The target is a STAS domain-containing protein from Bacillaceae.

Target sequence: MGKLYDITLQDEKDTVYVKVSGFIKEEDAKVYLSEFQTMVNTINPSSYKLIVDAREQEPVEKKVMGDIIAVLNLYLRAKFKKLVIVNPNSEILKKQVENCVKEVNFKGTFVGSLEEAYNL

Starting binder sequence: NKEEEELAKKTMQEVLAYYKARNARKGMDDEEKLDFLKNYFSAYNVEEFKRIRRVGQEKFGDEVKQFEKLFDKVLEELKANQ

A model of the two together, with the target as the first chain:
């Protein structure tokens, strides 16, 4: 509780579940990038679905936008079996992510609920 | 259209909610308020910002009035980056 992000390896579902909550600052994004990469190094990502649950994430500051781009690129390069993002509830963050998606030419699937994400 | 108007309303409502939460913890001066607004509105183009500003003034006038001059500066920055 109070955690900005949580990375959970759900082996029984062949799923990496990431939940992001609250206000992510630049330093938080950089730590997340490192922790995510460390976790990815312990598995074969092509055997796993990645679900990133952004529903409770707040909008970020402008200086964090480059880190969002880096995170999206990391998700693509890791080559997960499926790459699913659960849409933010925040309209501002949704807009921020849309801009980053366009810049990266991001190919992940966006869904409206966690249930949809698990059913893909 | 009606969907764009509702989205603009929700967007300004979010900005105001985040402002209130942060300002209650520690009061912001005008420079801090401007940085706050620039961070959130930088994701929008000029036309989108003008819509959000207008709808915000219509729906939340008293709360938005304090930002009137700061919105002019946000608009100037968005125009410079476009």
């Amino acid at each position: 509780m109070g955690k900005l992000y949580d990375i959970t390896l759900q082996d029984e579902k062949d799923t990496v579940y990431v939940k992001v909550s609250g206000f992510i600052k630049e330093e938080d994004a950089k730590v997340y990038l490192s922790e995510f990469q460390t976790m990815v190094n312990t598995i074969n990502p092509s055997s796993y679905k990645l679900i990133v649950d952004a529903r409770e994430q707040e909008p970020v500051e402008k200086k964090v936008m480059g880190d969002i781009i880096a995170v999206l690129n990391l998700y693509l390069r890791a080559k997960f079996k499926k790459l699913v993002i659960v849409n933010p509830n925040s309209e501002i963050l949704k807009k921020q992510v849309e801009n980053c998606v366009k810049e990266v030419n991001f190919k992940g699937t966006f869904v409206g609920s966690l249930e949809e994400a698990y059913n893909l | 259209n009606k969907e764009e108007e509702e989205l603009a309303k929700k967007t300004m409502q979010e900005v105001l909610a985040y402002y209130k939460a942060r300002n209650a913890r520690k009061g912001m001066d005008d420079e801090e308020k401007l940085d706050f607004l620039k961070n959130y509105f930088s994701a929008y183009n000029v036309e989108e910002f003008k819509r959000i500003r207008r709808v915000g003034q219509e729906k939340f006038g008293d709360e938005v009035k304090q930002f009137e001059k700061l919105f002019d500066k946000v608009l100037e920055e968005l125009k410079a980056n476009q």

All structures and outcomes here are computed predictions, and none has been tested by experiment.

The first round changes the binder's glutamate 14 to leucine. The variant's predicted binding falls far short of the baseline, which for now is the starting design. Glu14, on the first helix, hydrogen bonds to the target's Ser90 and to the backbone of Glu91 and Ile92, and rests against Ser90 and Ile92. With leucine, the binder has no reliable placement on the target. A hydrocarbon side chain cannot accept those hydrogen bonds, which probably help anchor the helix. Glu14 stays.

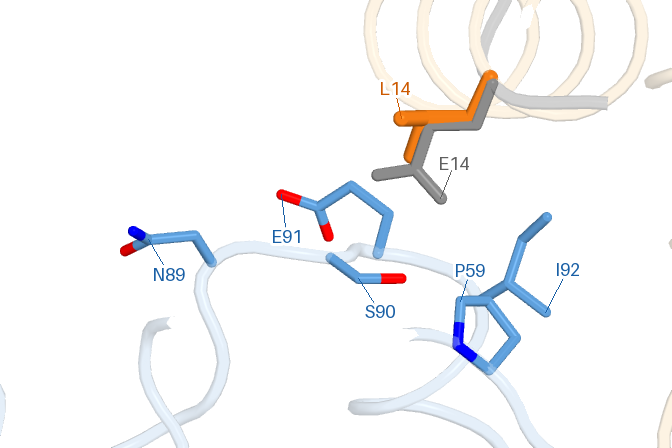
Glutamate 14 to leucine, overlaid on the earlier design's pose near target Pro59 and Asn89 to Ile92, with the old side chain gray, the new one orange and target residues blue. These views use one predicted model apiece and draw its polar contacts as dashes; some don't hold up in repeat predictions, and the text doesn't count them.

The next round pairs glutamate 14 to lysine with glutamate 77 to tryptophan. In silico, affinity declines steeply relative to the baseline. The modelled pose is again uncertain, so neither new side chain can be assigned contacts. Lysine donates hydrogen bonds where Glu14 accepts them, and tryptophan cannot replace the salt bridge from Glu77, on the third helix, to the target's Lys62. The first round makes position 14 the stronger suspect, but the two effects are not separated. Neither substitution is kept.

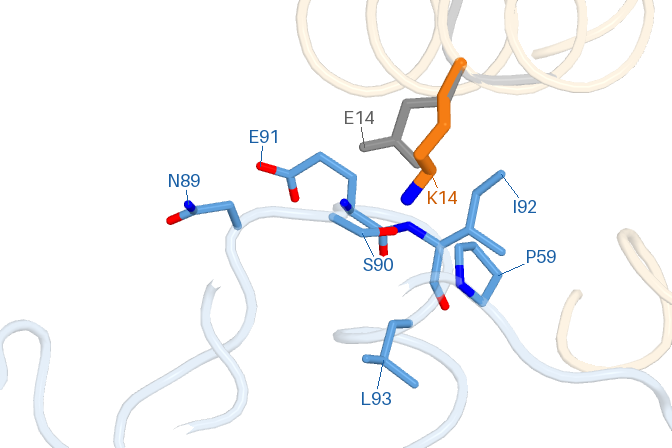
Glutamate 14 to lysine, overlaid on the earlier design's pose, with target Pro59 and Asn89 to Leu93.

Changing alanine 21 to phenylalanine comes next, and the predicted interaction with the target benefits. Neither side chain makes a consistent target contact from this spot on the first helix. The difference appears at the binder's Tyr18, about one helical turn away, which gains a hydrogen bond to the target's Glu58 and new contact with Phe23 and Ile92. The added ring may help seat the tyrosine, an indirect effect. The Phe21 design becomes the baseline.

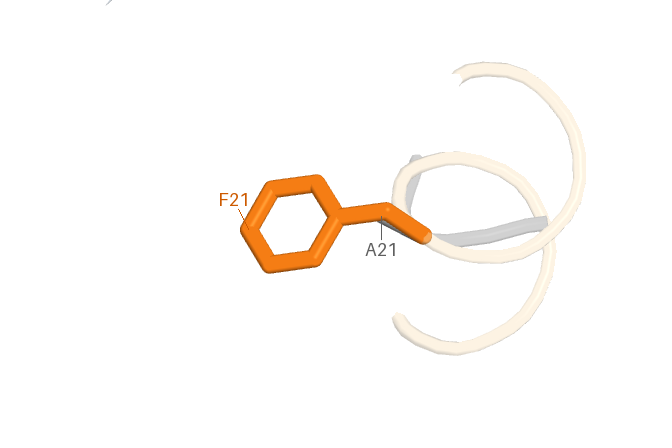
Alanine 21 to phenylalanine, with no target residue close enough to be drawn.

The fourth round combines valine 15 to leucine and asparagine 39 to tyrosine. Modelled binding underperforms the baseline by a wide margin. Leu15, like the valine, only grazes the target's Ile92. On the second helix, Asn39 lies against the target's Glu61 and hydrogen bonds to the backbone of Lys62. Tyr39 spreads over Phe23, Pro59, Val60 and Glu61 and bonds to the backbone of Pro59 instead, while the binder's Tyr18 loses touch with Ile92. The broader footprint may come at the cost of a better fit, though either substitution could be responsible. Both are dropped.

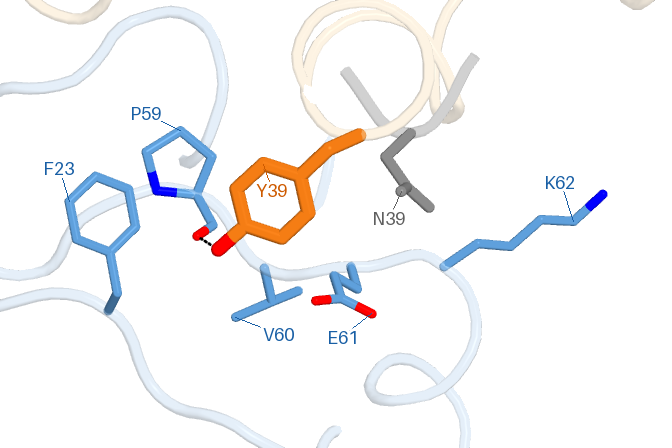
Asparagine 39 to tyrosine, with target Phe23, Pro59, Val60, Glu61 and Lys62.

With arginine 22 to phenylalanine, computed affinity improves over the baseline. Arg22, on the first helix, touches the target's Phe23 in the starting design but has no lasting contact in the current baseline. Phe22 settles against that ring. An aromatic partner plausibly covers this nonpolar loop residue better than a flexible, charged chain does. Phe22 is carried forward.

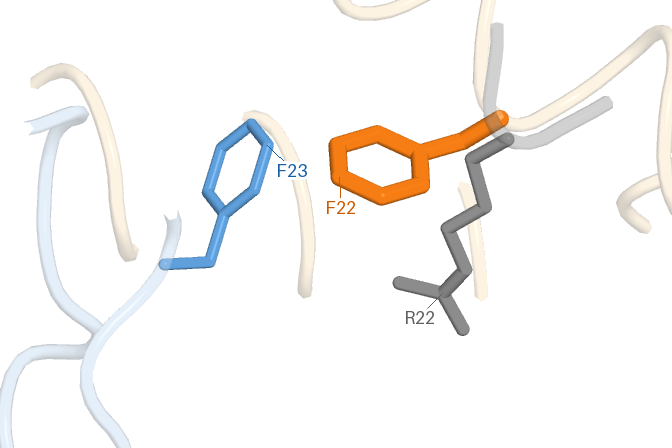
Arginine 22 to phenylalanine, with target Phe23.

The following round changes glutamine 82 to glutamate, and the predicted interaction is essentially unaffected. This is the binder's C-terminal residue, and it does not engage the target in either form, so the new charge has no evident partner there. The baseline keeps Gln82.

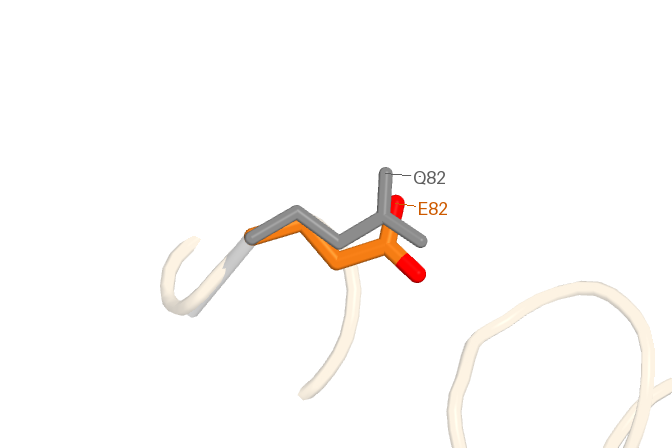
Glutamine 82 to glutamate, with no target residue near enough to be shown.

Round seven changes glutamate 14 to arginine. Predicted binding is far weaker than the baseline's. The glutamate's hydrogen bonds to the target's Ser90 and the Glu91 and Ile92 backbone give way to a complex with no dependable pose. Backbone NH groups at the start of a helix, as here, typically suit a negatively charged acceptor. Arginine is a bulky, positive donor and likely a poor match, even with the acidic Glu91 nearby. It is discarded.

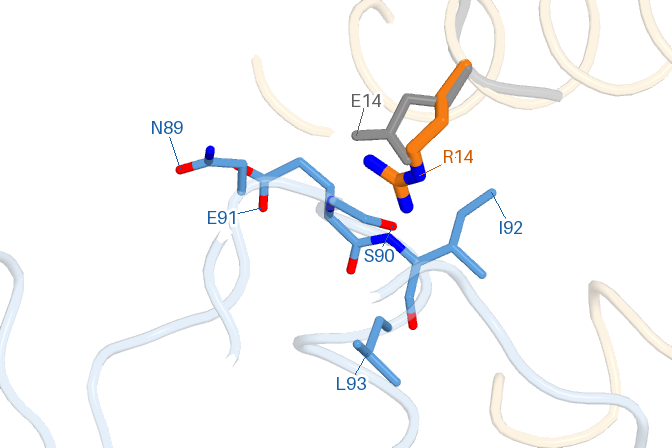
Glutamate 14 to arginine, overlaid on the earlier design's pose, with target Asn89 to Leu93.

Next, glutamate 14 to aspartate is tried together with serine 42 to lysine. Computed affinity drops sharply, and the binder again finds no well-defined position. Aspartate keeps the charge but is one carbon shorter, so it may not reach the target's Ser90 and the adjoining backbone. Ser42, on the second helix, lies against the target's Lys62, where another lysine could be repelled. Either or both could explain the loss, and the baseline is unchanged.

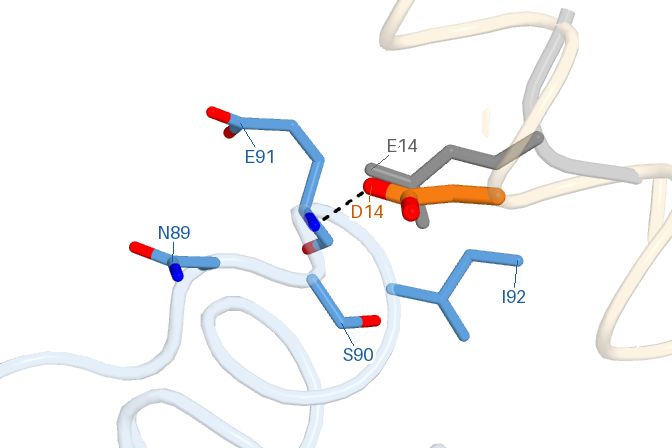
Glutamate 14 to aspartate, with target Asn89, Ser90, Glu91 and Ile92.

Leucine 7 to tyrosine and tyrosine 18 to phenylalanine, both on the first helix, make up the ninth round. The modelled interaction suffers. Leu7 rests on the target's Glu91, which Tyr7 only brushes. Phe18 keeps the tyrosine's contacts with the target's Phe23, Glu58, Pro59 and Ile92, but has no hydroxyl to bond to Glu58. The binder's Glu14 also loses its packing against Glu91 and now sits close to the like-charged Glu58. The missing hydrogen bond is a plausible cause, though it is not isolated. Leu7 and Tyr18 remain.

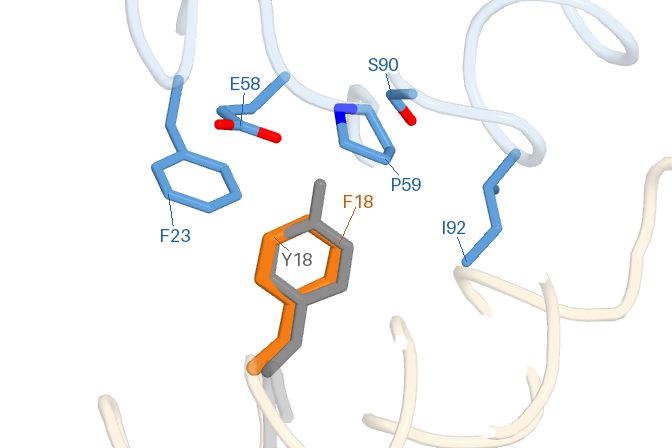
Tyrosine 18 to phenylalanine, with target Phe23, Glu58, Pro59, Ser90 and Ile92.

For serine 42 to aspartate, predicted binding parallels the baseline. Asp42 keeps the serine's contact with the target's Lys62 and adds a salt bridge to it. Such a pair may earn little if it is exposed, since water already stabilizes both charges. The baseline retains Ser42.

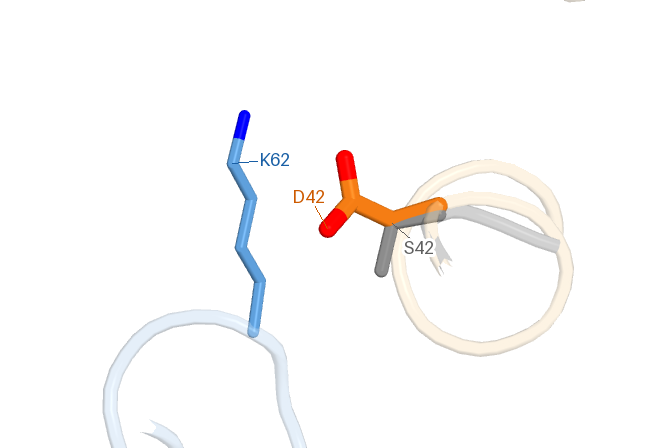
Serine 42 to aspartate, with target Lys62.

Round eleven changes threonine 11 to tryptophan, and in silico affinity is on par with the baseline. Thr11, on the first helix, only skims the target's Glu91 and Ile92. Trp11 lies against both and hydrogen bonds to the Glu91 backbone. There is evidently room for a large ring, but the contacts do not explain why it brings no gain. It is not adopted.

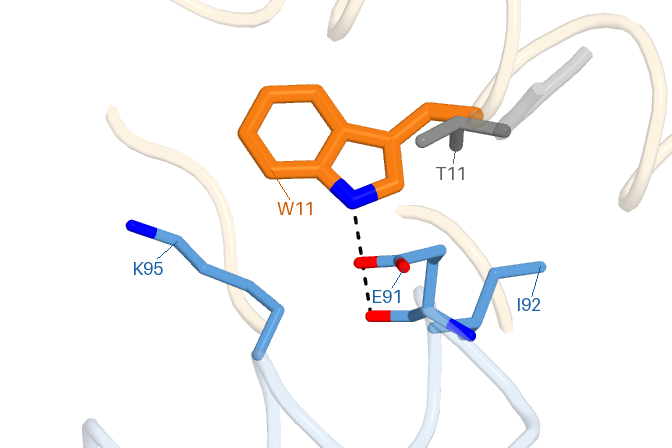
Threonine 11 to tryptophan, with target Glu91, Ile92 and Lys95.

The next pair is phenylalanine 22 to glutamine and serine 42 to valine. The predicted interaction weakens. Gln22 gives up the contact with the target's Phe23, while Val42 touches the target's Lys62 as the serine does. Losing the aromatic pairing is the likelier cause, in line with the earlier gain from Phe22, although valine may contribute. Neither is kept.

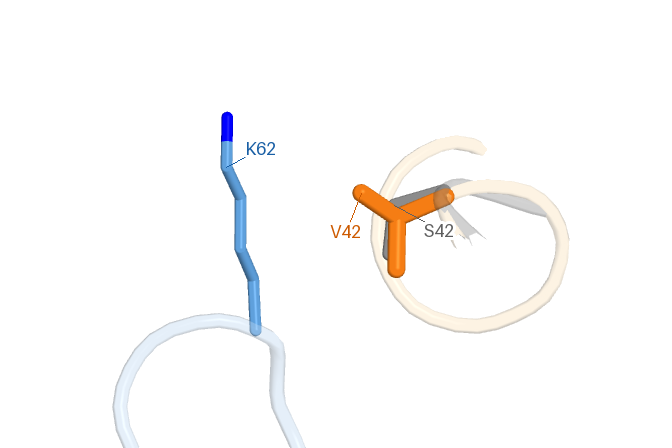
Serine 42 to valine, with target Lys62.

With asparagine 39 to aspartate, modelled binding outperforms the baseline. Asp39 preserves both the contact with the target's Glu61 and the hydrogen bond to the Lys62 backbone, though it brings a negative charge close to Glu61. Elsewhere, the binder's Val15 closes onto the target's Ile92, and Glu14 loses its bond to that residue's backbone. A carboxylate may accept the Lys62 backbone hydrogen bond more strongly than an amide of similar size, enough to outweigh the repulsion. Asp39 joins the baseline.

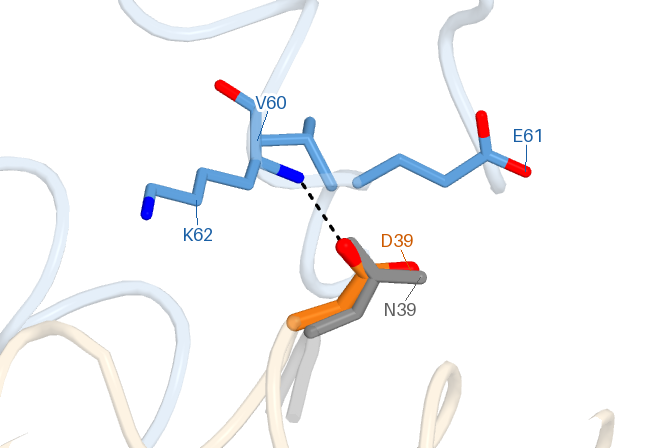
Asparagine 39 to aspartate, with target Val60, Glu61 and Lys62.

Round fourteen changes tyrosine 44 to phenylalanine, and computed affinity declines relative to the baseline. Both rings lie against the target's Lys95 from the loop after the binder's second helix. Only the hydroxyl differs, so it seems to matter, but the contacts do not show how. Tyr44 stays.

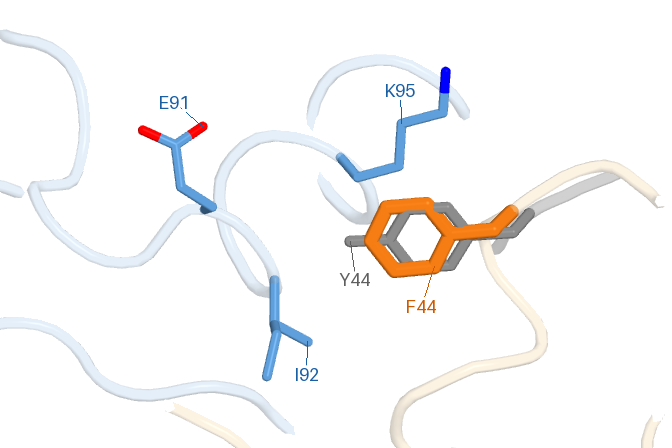
Tyrosine 44 to phenylalanine, with target Glu91, Ile92 and Lys95.

After phenylalanine 21 to tryptophan, the predicted interaction is much the same. In the current baseline Phe21 reaches the target's Phe23, and Trp21 does likewise. The larger ring finds no additional partner, which suggests that phenylalanine is already big enough. Phe21 is retained.

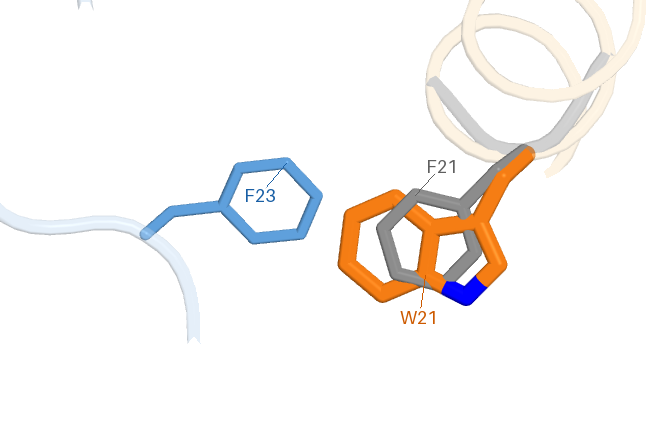
Phenylalanine 21 to tryptophan, with target Phe23.

The sixteenth round changes glutamate 77 to arginine. Modelled binding roughly matches the baseline. The salt bridge to the target's Lys62 disappears, and Arg77 makes no persistent target contact. As at position 42, an ion pair with this lysine appears to be worth little, which also points toward position 14 as the main trouble in the second round. The baseline keeps Glu77.

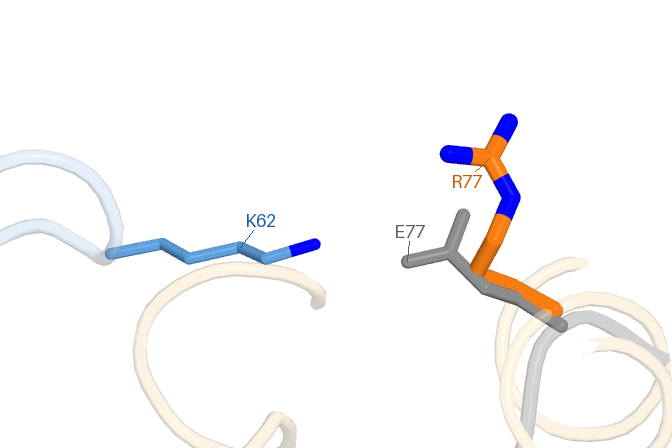
Glutamate 77 to arginine, with target Lys62.

Tyrosine 18 to phenylalanine is then combined with alanine 43 to histidine. In silico, affinity falls far below the baseline. Phe18 holds on to the target's Phe23 but loses Glu58, Pro59 and Ile92. Ala43, on the second helix, fits against the target's Lys95 and Gln96, and its backbone hydrogen bonds to Asn99. His43 keeps these neighbours, hydrogen bonds to Asn99 and extends to Met65. The first helix also rearranges its contacts: Lys10 bonds to the target's Asn89 backbone, Thr11 and Glu14 gain contacts with Ile92, and Val15 loses its own. The bulkier histidine may shift the binder and compound the loss of the tyrosine hydroxyl, but their shares are unknown. Both are dropped.

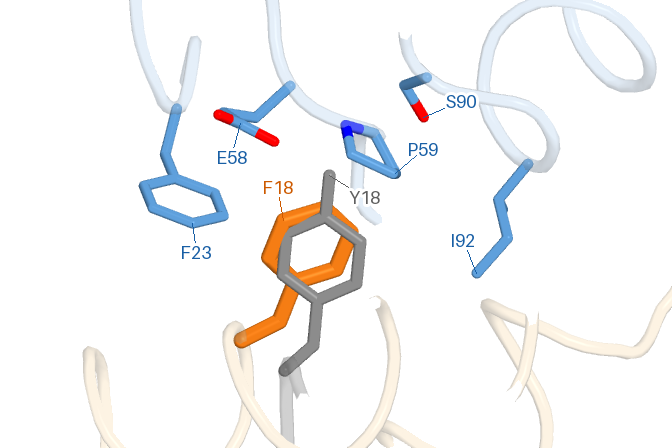
Tyrosine 18 to phenylalanine, with target Phe23, Glu58, Pro59, Ser90 and Ile92.

Round eighteen pairs threonine 11 to valine with lysine 38 to glutamine. The predicted interaction benefits. Val11 grazes the target's Glu91 and Ile92 as the threonine does, and position 38, on the second helix, has no regular target contact before or after. The binder's Glu14 regains its hydrogen bond to the Ile92 backbone, while Val15 eases away from Ile92 and Ala43 from Lys95. These small shifts do not clearly explain the gain, and neither substitution can be credited alone. Both are carried forward.

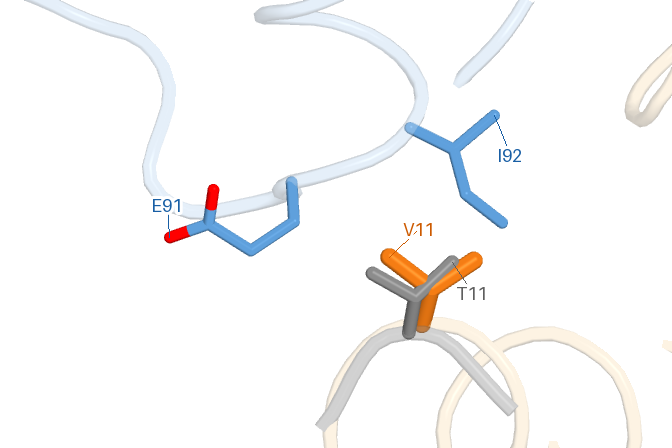
Threonine 11 to valine, with target Glu91 and Ile92.

This design is the best overall, differing from the start by Val11, Phe21, Phe22, Gln38 and Asp39. Its interface is modelled with confidence, and it is predicted to bind far better than the starting design.

Final binder sequence: NKEEEELAKKVMQEVLAYYKFFNARKGMDDEEKLDFLQDYFSAYNVEEFKRIRRVGQEKFGDEVKQFEKLFDKVLEELKANQ

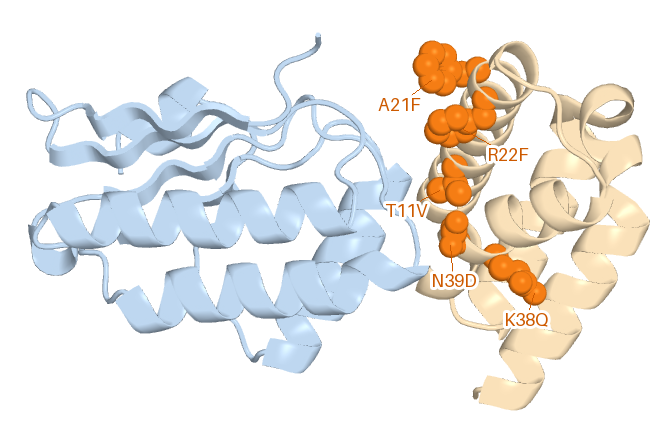
The whole final complex, with the target pale blue, the binder pale orange and the side chains that differ from the start as orange spheres.

For this target, the predictions most strongly favor a glutamate at binder position 14, accepting hydrogen bonds from the target's Ser90 and the Glu91 and Ile92 backbone. Every variant that replaces it loses a reliable pose. They also favor tyrosine at 18, lying across the target's Phe23, Pro59 and Ile92 with its hydroxyl on Glu58, and aromatic rings at 21 and 22 beside Phe23. Position 39 does best with aspartate, a compact acceptor for the target's Lys62 backbone, and position 44 prefers tyrosine to phenylalanine against Lys95. The final model also has the binder's Leu7 and Lys10 on Glu91, Tyr40 on Pro59 and Ile92, Ala43 by Gln96 and Asn99, and Glu48 paired with Lys95, though none of these is tested alone.

The predictions argue against nonpolar or positive residues at 14 and against removing the tyrosine hydroxyl at 44. With less certainty, since the evidence comes from paired substitutions, they discourage shortening the side chain at 14, removing the hydroxyl at 18 and adding bulk at 39 or 43. Larger rings at 11 or 21 and salt bridges to the target's Lys62 bring no clear predicted gain.